The binder covers a mostly helical patch on an ABM domain-containing protein from Alphaproteobacteria. Along one target helix, small alanines and a valine form a nonpolar strip bordered by glutamate and arginines. The site continues into the loop after that helix and reaches a nearby histidine.

The target sequence, which may be one domain of the protein: MIRVTGEFRLPAESLGAATEPMARVIAASRVEPGCLGYAYAQDVLEPGLFRVMESWTDRAALDAHFTRPHMKRWQEERAALGLTGRTVSAHVVGASEVL

The starting design, an 82-residue minibinder: QELSEEEQEYIIELLVRAAKKNPRGARQIKLIAEAYFDDEMAEELKERLKELAGENGELSEEGFDDEEFWELMAEVRERLNQ

Computed backbone of the complex, before any changes:
Amino acid sequence: MIRVTGEFRLPAESLGAATEPMARVIAASRVEPGCLGYAYAQDVLEPGLFRVMESWTDRAALDAHFTRPHMKRWQEERAALGLTGRTVSAHVVGASEVL
Amino acid sequence: QELSEEEQEYIIELLVRAAKKNPRGARQIKLIAEAYFDDEMAEELKERLKELAGENGELSEEGFDDEEFWELMAEVRERLNQ
């Protein structure tokens, strides 16, 4: 299983306009083959800071995700919205344990 | 890659059924249609969901079934990616 974690920032003036593009890429990504989870969450203490959380069955599913039309669209949209500070990492992880 | 009109209509029926089983999924369902369908078919889904919601604009939670919702969404996922 591949876990993706990260963060990015959006300018305060872009937050309103960014909501629908983010919702769209999230919803479209969640129905991709091998997507186990996909979310962006705003940090409650830092408006404009978003936490990235994704899970994929394998690396092939994650690699295919970057070629999807909705991802290419989001890449263009987020650049136009002034997204900065994007840091995203993939982690190979074993079985999950309920805590 | 591209879905025929007939295939989009079939997926719309699955998405409407899914919204009946979990009304909180309706926004996600609309966004999936906007991402994967042509504009006319995405508007058809939105109209179907408005009709389902009635006069108050809210989908009923009668007949909620989360397991069936996820089964329907799994079928949608399969058909979107053929």
């Amino acid at each position: 299983m591949i876990r993706v974690t990260g963060e990015f920032r959006l300018p305060a003036e872009s937050l309103g306009a960014a909501t629908e593009p983010m919702a769209r890429v999230i919803a479209a990504s969640r129905v991709e083959p091998g997507c186990l989870g996909y979310a962006y969450a705003q940090d409650v203490l830092e408006p404009g800071l978003f936490r990235v959380m994704e899970s994929w069955t394998d690396r092939a599913a994650l690699d295919a995700h970057f070629t999807r039309p909705h991802m290419k669209r989001w890449q263009e949209e987020r650049a136009a919205l002034g997204l900065t500070g994007r840091t995203v990492s993939a982690h190979v992880v074993g079985a999950s344990e309920v805590l | 890659q591209e879905l025929s009109e007939e295939e989009q209509e079939y997926i719309i029926e699955l998405l409407v059924r899914a919204a009946k089983k979990n009304p909180r999924g309706a926004r996600q369902i609309k966004l999936i249609a906007e991402a994967y369908f042509d504009d006319e078919m995405a508007e058809e889904l939105k109209e179907r969901l408005k009709e389902l919601a009635g006069e108050n604009g809210e989908l009923s939670e009668e007949g909620f079934d989360d397991e069936e919702f996820w089964e329907l969404m799994a079928e949608v996922r399969e058909r979107l990616n053929q």

Each effect below rests on how a model rates the predicted interface, so structures and outcomes alike are computed, not measured.

At the start, the binder's second helix lies against the strip. Its L31 rests on target A23, R24 and A27, and its I32 on target A27 and V31. Binder Y36 covers target A28 and V31 and hydrogen-bonds to the backbone of A28. Binder R27 forms a salt bridge with target E20, which also has the like-charged binder E34 close by. From the binder's fourth helix, R77 and L80 lean on target V31 and N81 on target P33, while R77 and N81 hydrogen-bond to the backbone of target R30 and V31, respectively.

Swaps always refer to binder positions. Each mutant is made from, and compared with, the best design so far, which I call the parent.

With E7→D, predicted binding is essentially unchanged. Position 7 is in the binder's first helix, and neither residue keeps up a contact with the target. The swap shortens the side chain by one carbon and preserves its charge, so the interface probably has little to notice. The starting design stays the parent.

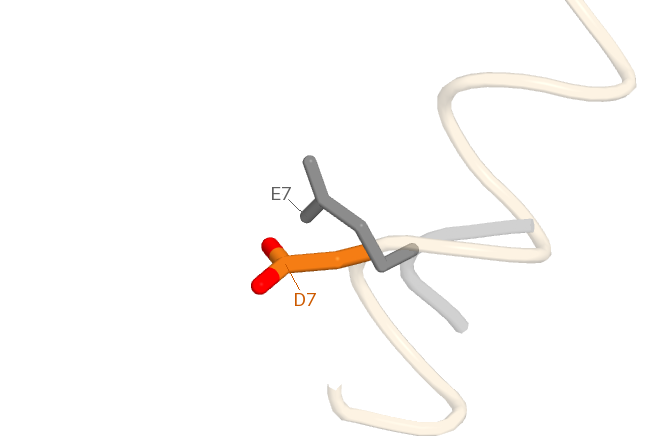
E7→D, with no target residue near enough to draw; close-ups show the old side chain in gray, the new one in orange and target residues in blue. Each close-up shows one of several predicted models, with close polar atoms joined by dashes; the text goes by what most predictions agree on, which may be fewer bonds.

D39→E is computed to be favorable, and this mutant becomes the parent. Position 39, in the third helix, has no lasting target contact before or after. Elsewhere, binder R77 loses its hydrogen bond to the backbone of target R30, so the contacts do not explain the gain. Glutamate generally suits a helix better than aspartate does, and an effect on the binder's own fold is one possibility.

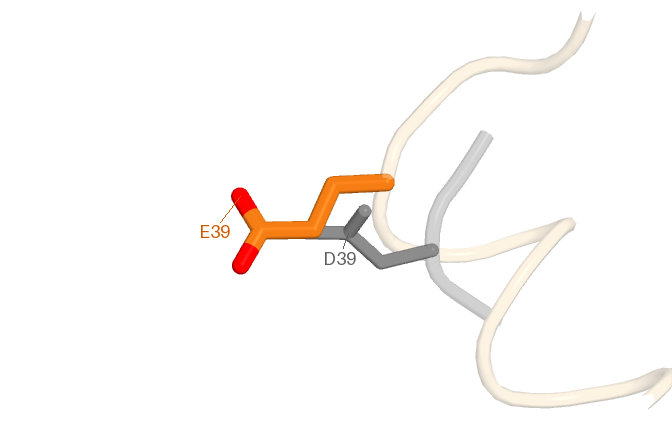
D39→E, with no target residue close enough to appear.

R27→S + A35→M + R77→K is much less likely to bind, by the model, which can no longer place the binder with confidence. Serine is too short to reproduce the salt bridge from binder R27 to target E20. Methionine adds a long side chain where binder A35 only grazes target R24, A28 and H70. Lysine keeps the charge of binder R77 but offers a different shape to target V31. Any of these could matter, and the parent is kept.

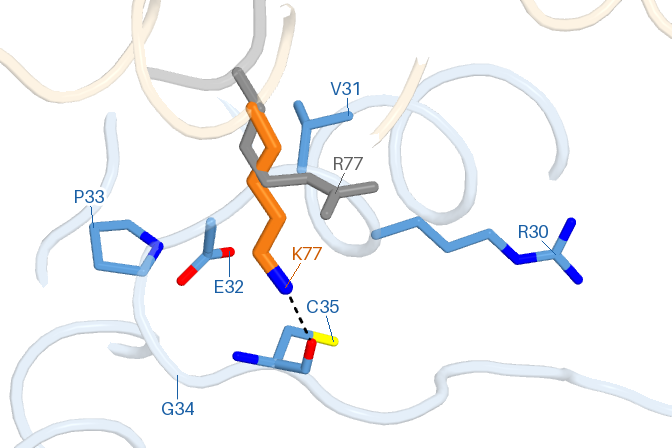
R77→K beside target R30, V31, E32, P33 and C35.

For L31→E + A35→E + Y36→E + R77→K, predicted binding is far weaker. No reliable pose emerges, so only the old contacts can guide us. In the parent, binder L31 covers target A23, R24 and A27, and binder Y36 covers target A28, V31 and H70. Glutamates there and at position 35 would press negative charges onto a largely nonpolar surface, where giving up water is costly. That is a plausible cause, though the lysine next to target V31 may contribute too. None of the swaps is retained.

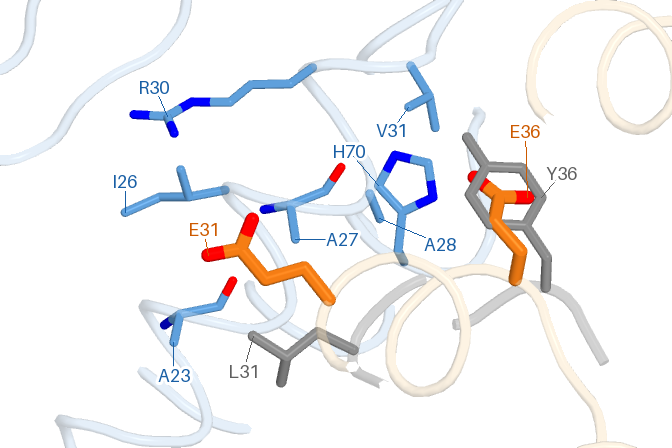
Y36→E and L31→E overlaid on the parent's pose, with target A23, A27, A28, V31 and H70.

The predicted effect of E34→H is strongly negative, and the parent stands. Binder E34, in the second helix, sits near target E20, so removing its charge might seem to relieve a repulsion. Yet this swap alone leaves the model without a dependable complex, which the old contact does not account for. The glutamate may benefit from nearby target R24 or support its own helix. Either way, a pair of like charges is not enough evidence that a residue should go.

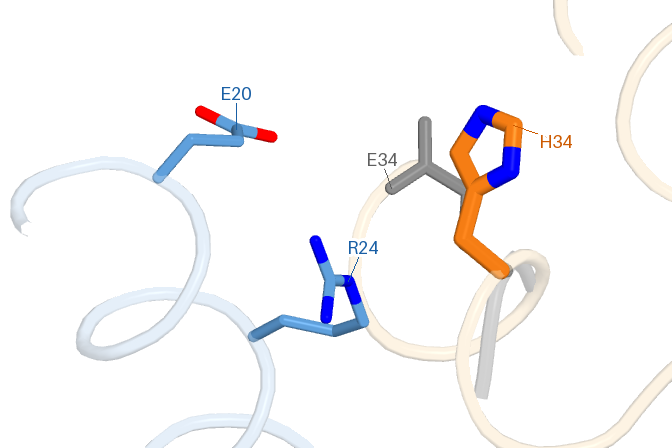
E34→H near target E20 and R24.

R27→Y improves predicted binding and gives the new parent. The arginine's salt bridge with target E20 disappears, and the tyrosine settles against target A23. Meanwhile binder K30, about one helical turn along, forms its own bridge with E20. The gain probably comes from this division of labor: a flat ring covers a small nonpolar residue while a neighbor takes over the charge pairing.

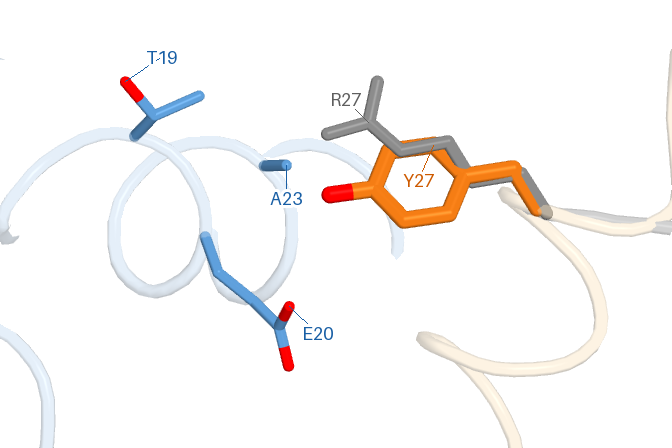
R27→Y with target T19, E20 and A23.

Predicted binding is sharply reduced by Y27→F + Y36→V + N81→D, and the binding arrangement becomes uncertain. Phenylalanine keeps the ring that lies on target A23 but drops its hydroxyl. Valine has neither the reach of binder Y36 across target A28, V31 and H70 nor a group to bond with the A28 backbone. Aspartate lacks the hydrogen-bond donor that binder N81 can offer the backbone of V31. These losses cannot be separated, and the parent is unchanged.

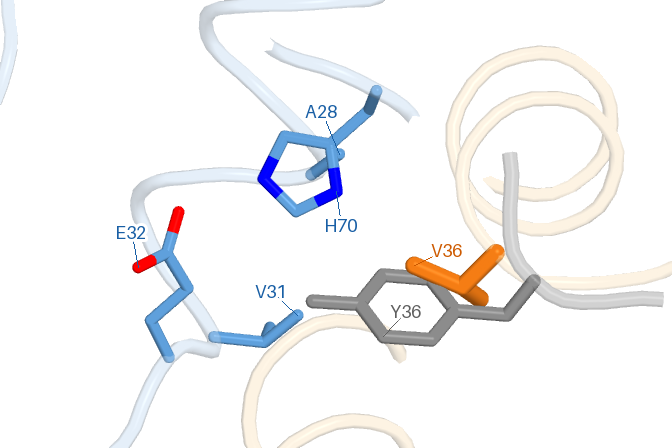
Y36→V superimposed on the parent's pose, with target A28, V31, E32 and H70.

A35→V + R77→Y + L80→Y + N81→F is computed to be highly unfavorable, with no convincing pose, and is dropped. In this parent, binder R77 lies on target V31 and hydrogen-bonds to the backbone of target E32 and C35. Binder L80 just brushes V31, and binder N81 bonds to its backbone while touching target P33. Aromatic rings at all these positions could crowd the loop and sacrifice its polar contacts. Valine also adds bulk at position 35, so the fourth helix cannot be singled out.

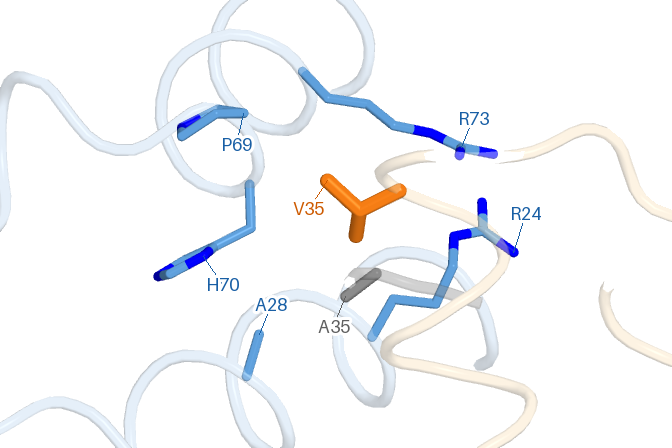
A35→V among target R24, A28, P69, H70 and R73.

K30→I + I32→Y + A35→Q makes binding far less likely, by the model, so the parent stays. Isoleucine cannot continue the salt bridge from binder K30 to target E20. Tyrosine puts a large ring where binder I32 fits against target A27, and glutamine lengthens the side chain facing target R24, A28 and H70. Lost charge pairing and crowding are both reasonable guesses, but there is no trustworthy structure to check them against.

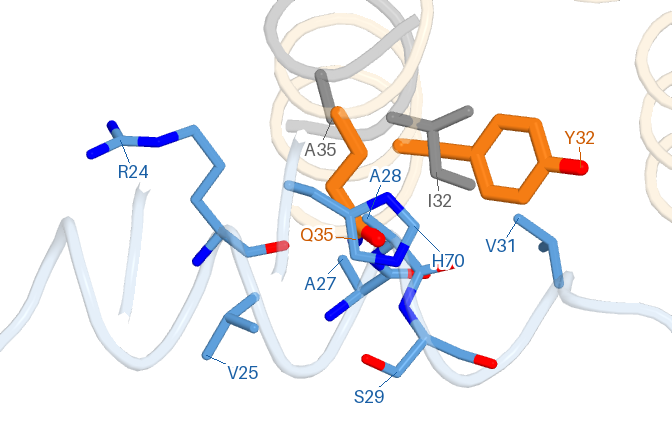
A35→Q and I32→Y placed on the parent's pose, with target R24, A27, A28, V31 and H70.

With I32→L + Y36→K + R77→G + N81→K, predicted binding is much weaker and the model finds no settled fit. Leucine is a modest change of shape against target A27, but the other swaps are drastic. Lysine replaces the ring over target A28 and V31, and glycine removes the side chain that reaches target V31, E32 and C35. Another lysine replaces the amide bonded to the V31 backbone. Much of the grip around V31 is probably lost, and the mutant is set aside.

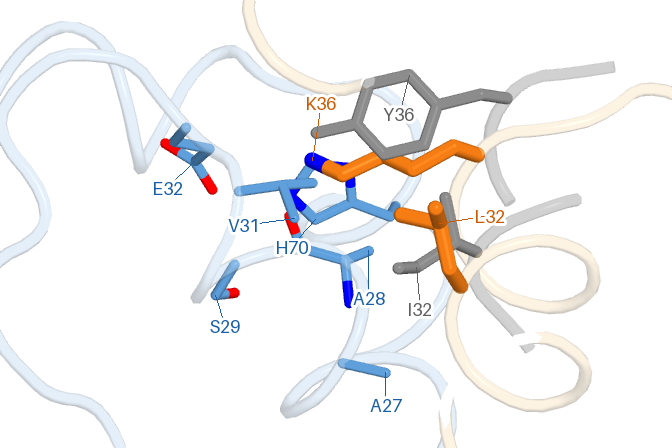
Y36→K and I32→L overlaid on the parent's pose, with target A27, A28, V31, E32 and H70.

I32→M + A35→R + Y36→R also has a large negative predicted effect and is not kept. Its pose is unresolved. Flexible methionine replaces the branched side chain on target A27, while arginines replace the small alanine and the tyrosine over target A28. They would bring bulk and positive charge to a nonpolar strip already bordered by target R24. Acidic and basic mutants at positions 35 and 36 have now both fared badly, which suggests that charge suits this spot poorly, although other swaps accompany them each time.

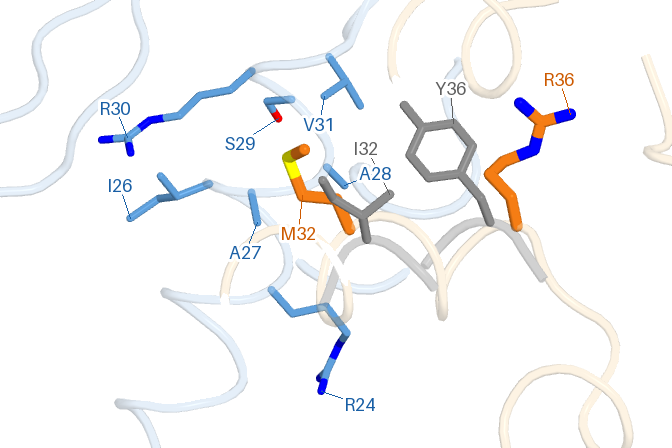
Y36→R and I32→M set on the parent's pose, with target R24, A27, A28, R30 and V31.

L45→A + W70→D + N81→H is more likely to bind, by the model, and all three swaps pass into the new parent. Binder positions 45 and 70, in the third and fourth helices, have no steady hold on the target with either residue. Histidine at 81 preserves the hydrogen bond to the backbone of target V31 and the contact with P33, and also lies against target E32. A ring that can still donate a hydrogen bond seems well suited to this loop, but the distant swaps may share the credit.

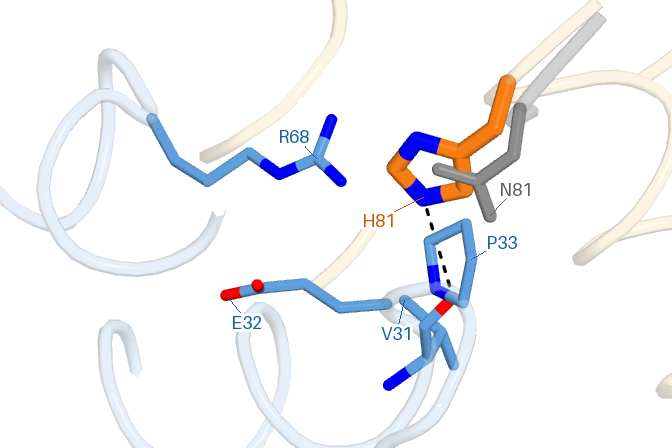
N81→H with target V31, E32, P33 and R68.

D65→N leaves predicted binding about where it was. The swap removes a negative charge from a binder loop, and neither side chain engages the target consistently. That charge appears to matter little here, and the parent keeps its aspartate.

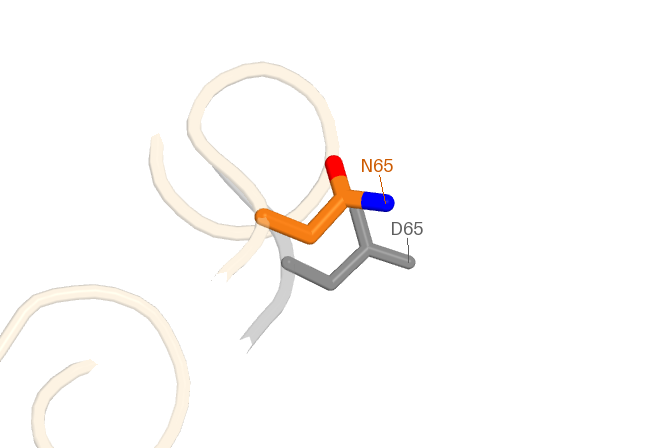
D65→N, with no target residue within drawing range.

A35→I greatly reduces predicted binding, and the parent is retained. The alanine only lightly touches target R24, A28 and H70, which might look like room to fill. With isoleucine, however, the model loses confidence in the pose. The likely reading is that the helices approach too closely here for a bulky residue. This fits all the earlier mutants that enlarge position 35, although only this one isolates the effect.

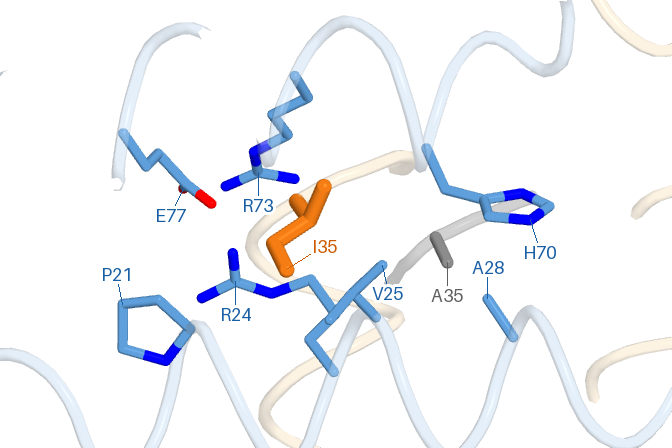
A35→I superimposed on the parent's pose, with target R24, V25, A28, H70 and R73.

For Q1→S + E7→D + K20→R + Q28→E, the predicted effect is positive, and the whole set is carried forward. Binder positions 1, 7 and 20 stay out of regular contact with the target, and E7→D made little difference alone in the starting design. In the second helix, binder Q28 only skims target A27 and R30, whereas glutamate rests on A27 and forms a salt bridge with R30. That charge pair is the most visible explanation, but the swap is never tried by itself.

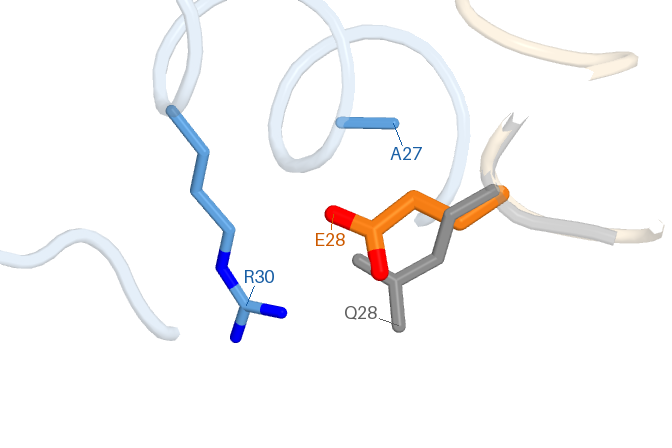
Q28→E next to target A27 and R30.

E61→P is computed to be roughly neutral, so the parent is not replaced. Position 61 lies in a binder loop and makes no persistent target contact as either residue. Proline restricts the backbone, which this loop apparently tolerates.

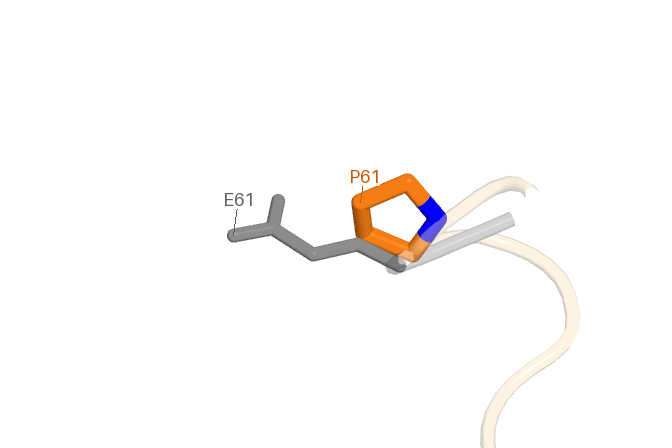
E61→P, with no target residue near enough to show.

The best design overall is the mutant that introduces Q1→S + E7→D + K20→R + Q28→E, on top of D39→E, R27→Y and L45→A + W70→D + N81→H. Its predicted binding is far stronger than that of the starting design, and its modelled interface is confident.

Its sequence: SELSEEDQEYIIELLVRAARKNPRGAYEIKLIAEAYFDEEMAEEAKERLKELAGENGELSEEGFDDEEFDELMAEVRERLHQ

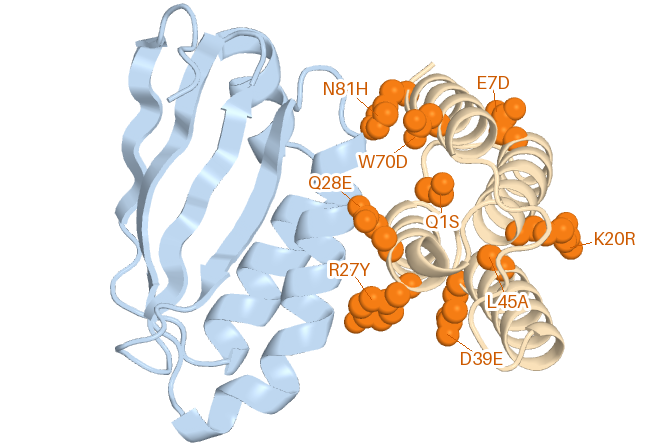
The whole final complex, with the target in pale blue, the binder in pale orange and side chains that differ from the start as orange spheres.

Against this target, the predictions favor nonpolar cover for the strip of A23, A27, A28 and V31. Binder L31 and I32 supply aliphatic side chains, Y27 lays a ring on target A23, and Y36 spans target A28, V31 and H70 while bonding to the A28 backbone. Binder R77 and L80 close in on V31 from the fourth helix. At binder position 81, the favored designs have a hydrogen-bond donor for the V31 backbone, with histidine also covering target E32 and P33. Complementary charges sit at the borders, binder K30 opposite target E20 and binder E28 opposite target R30.

The predictions also favor keeping alanine at binder position 35 and glutamate at 34, since A35→I and E34→H are each very unfavorable alone. Evidence from combined swaps argues, less directly, against charges at binder positions 31 and 36, shrinking Y36, or loading positions 77, 80 and 81 with aromatic rings all at once.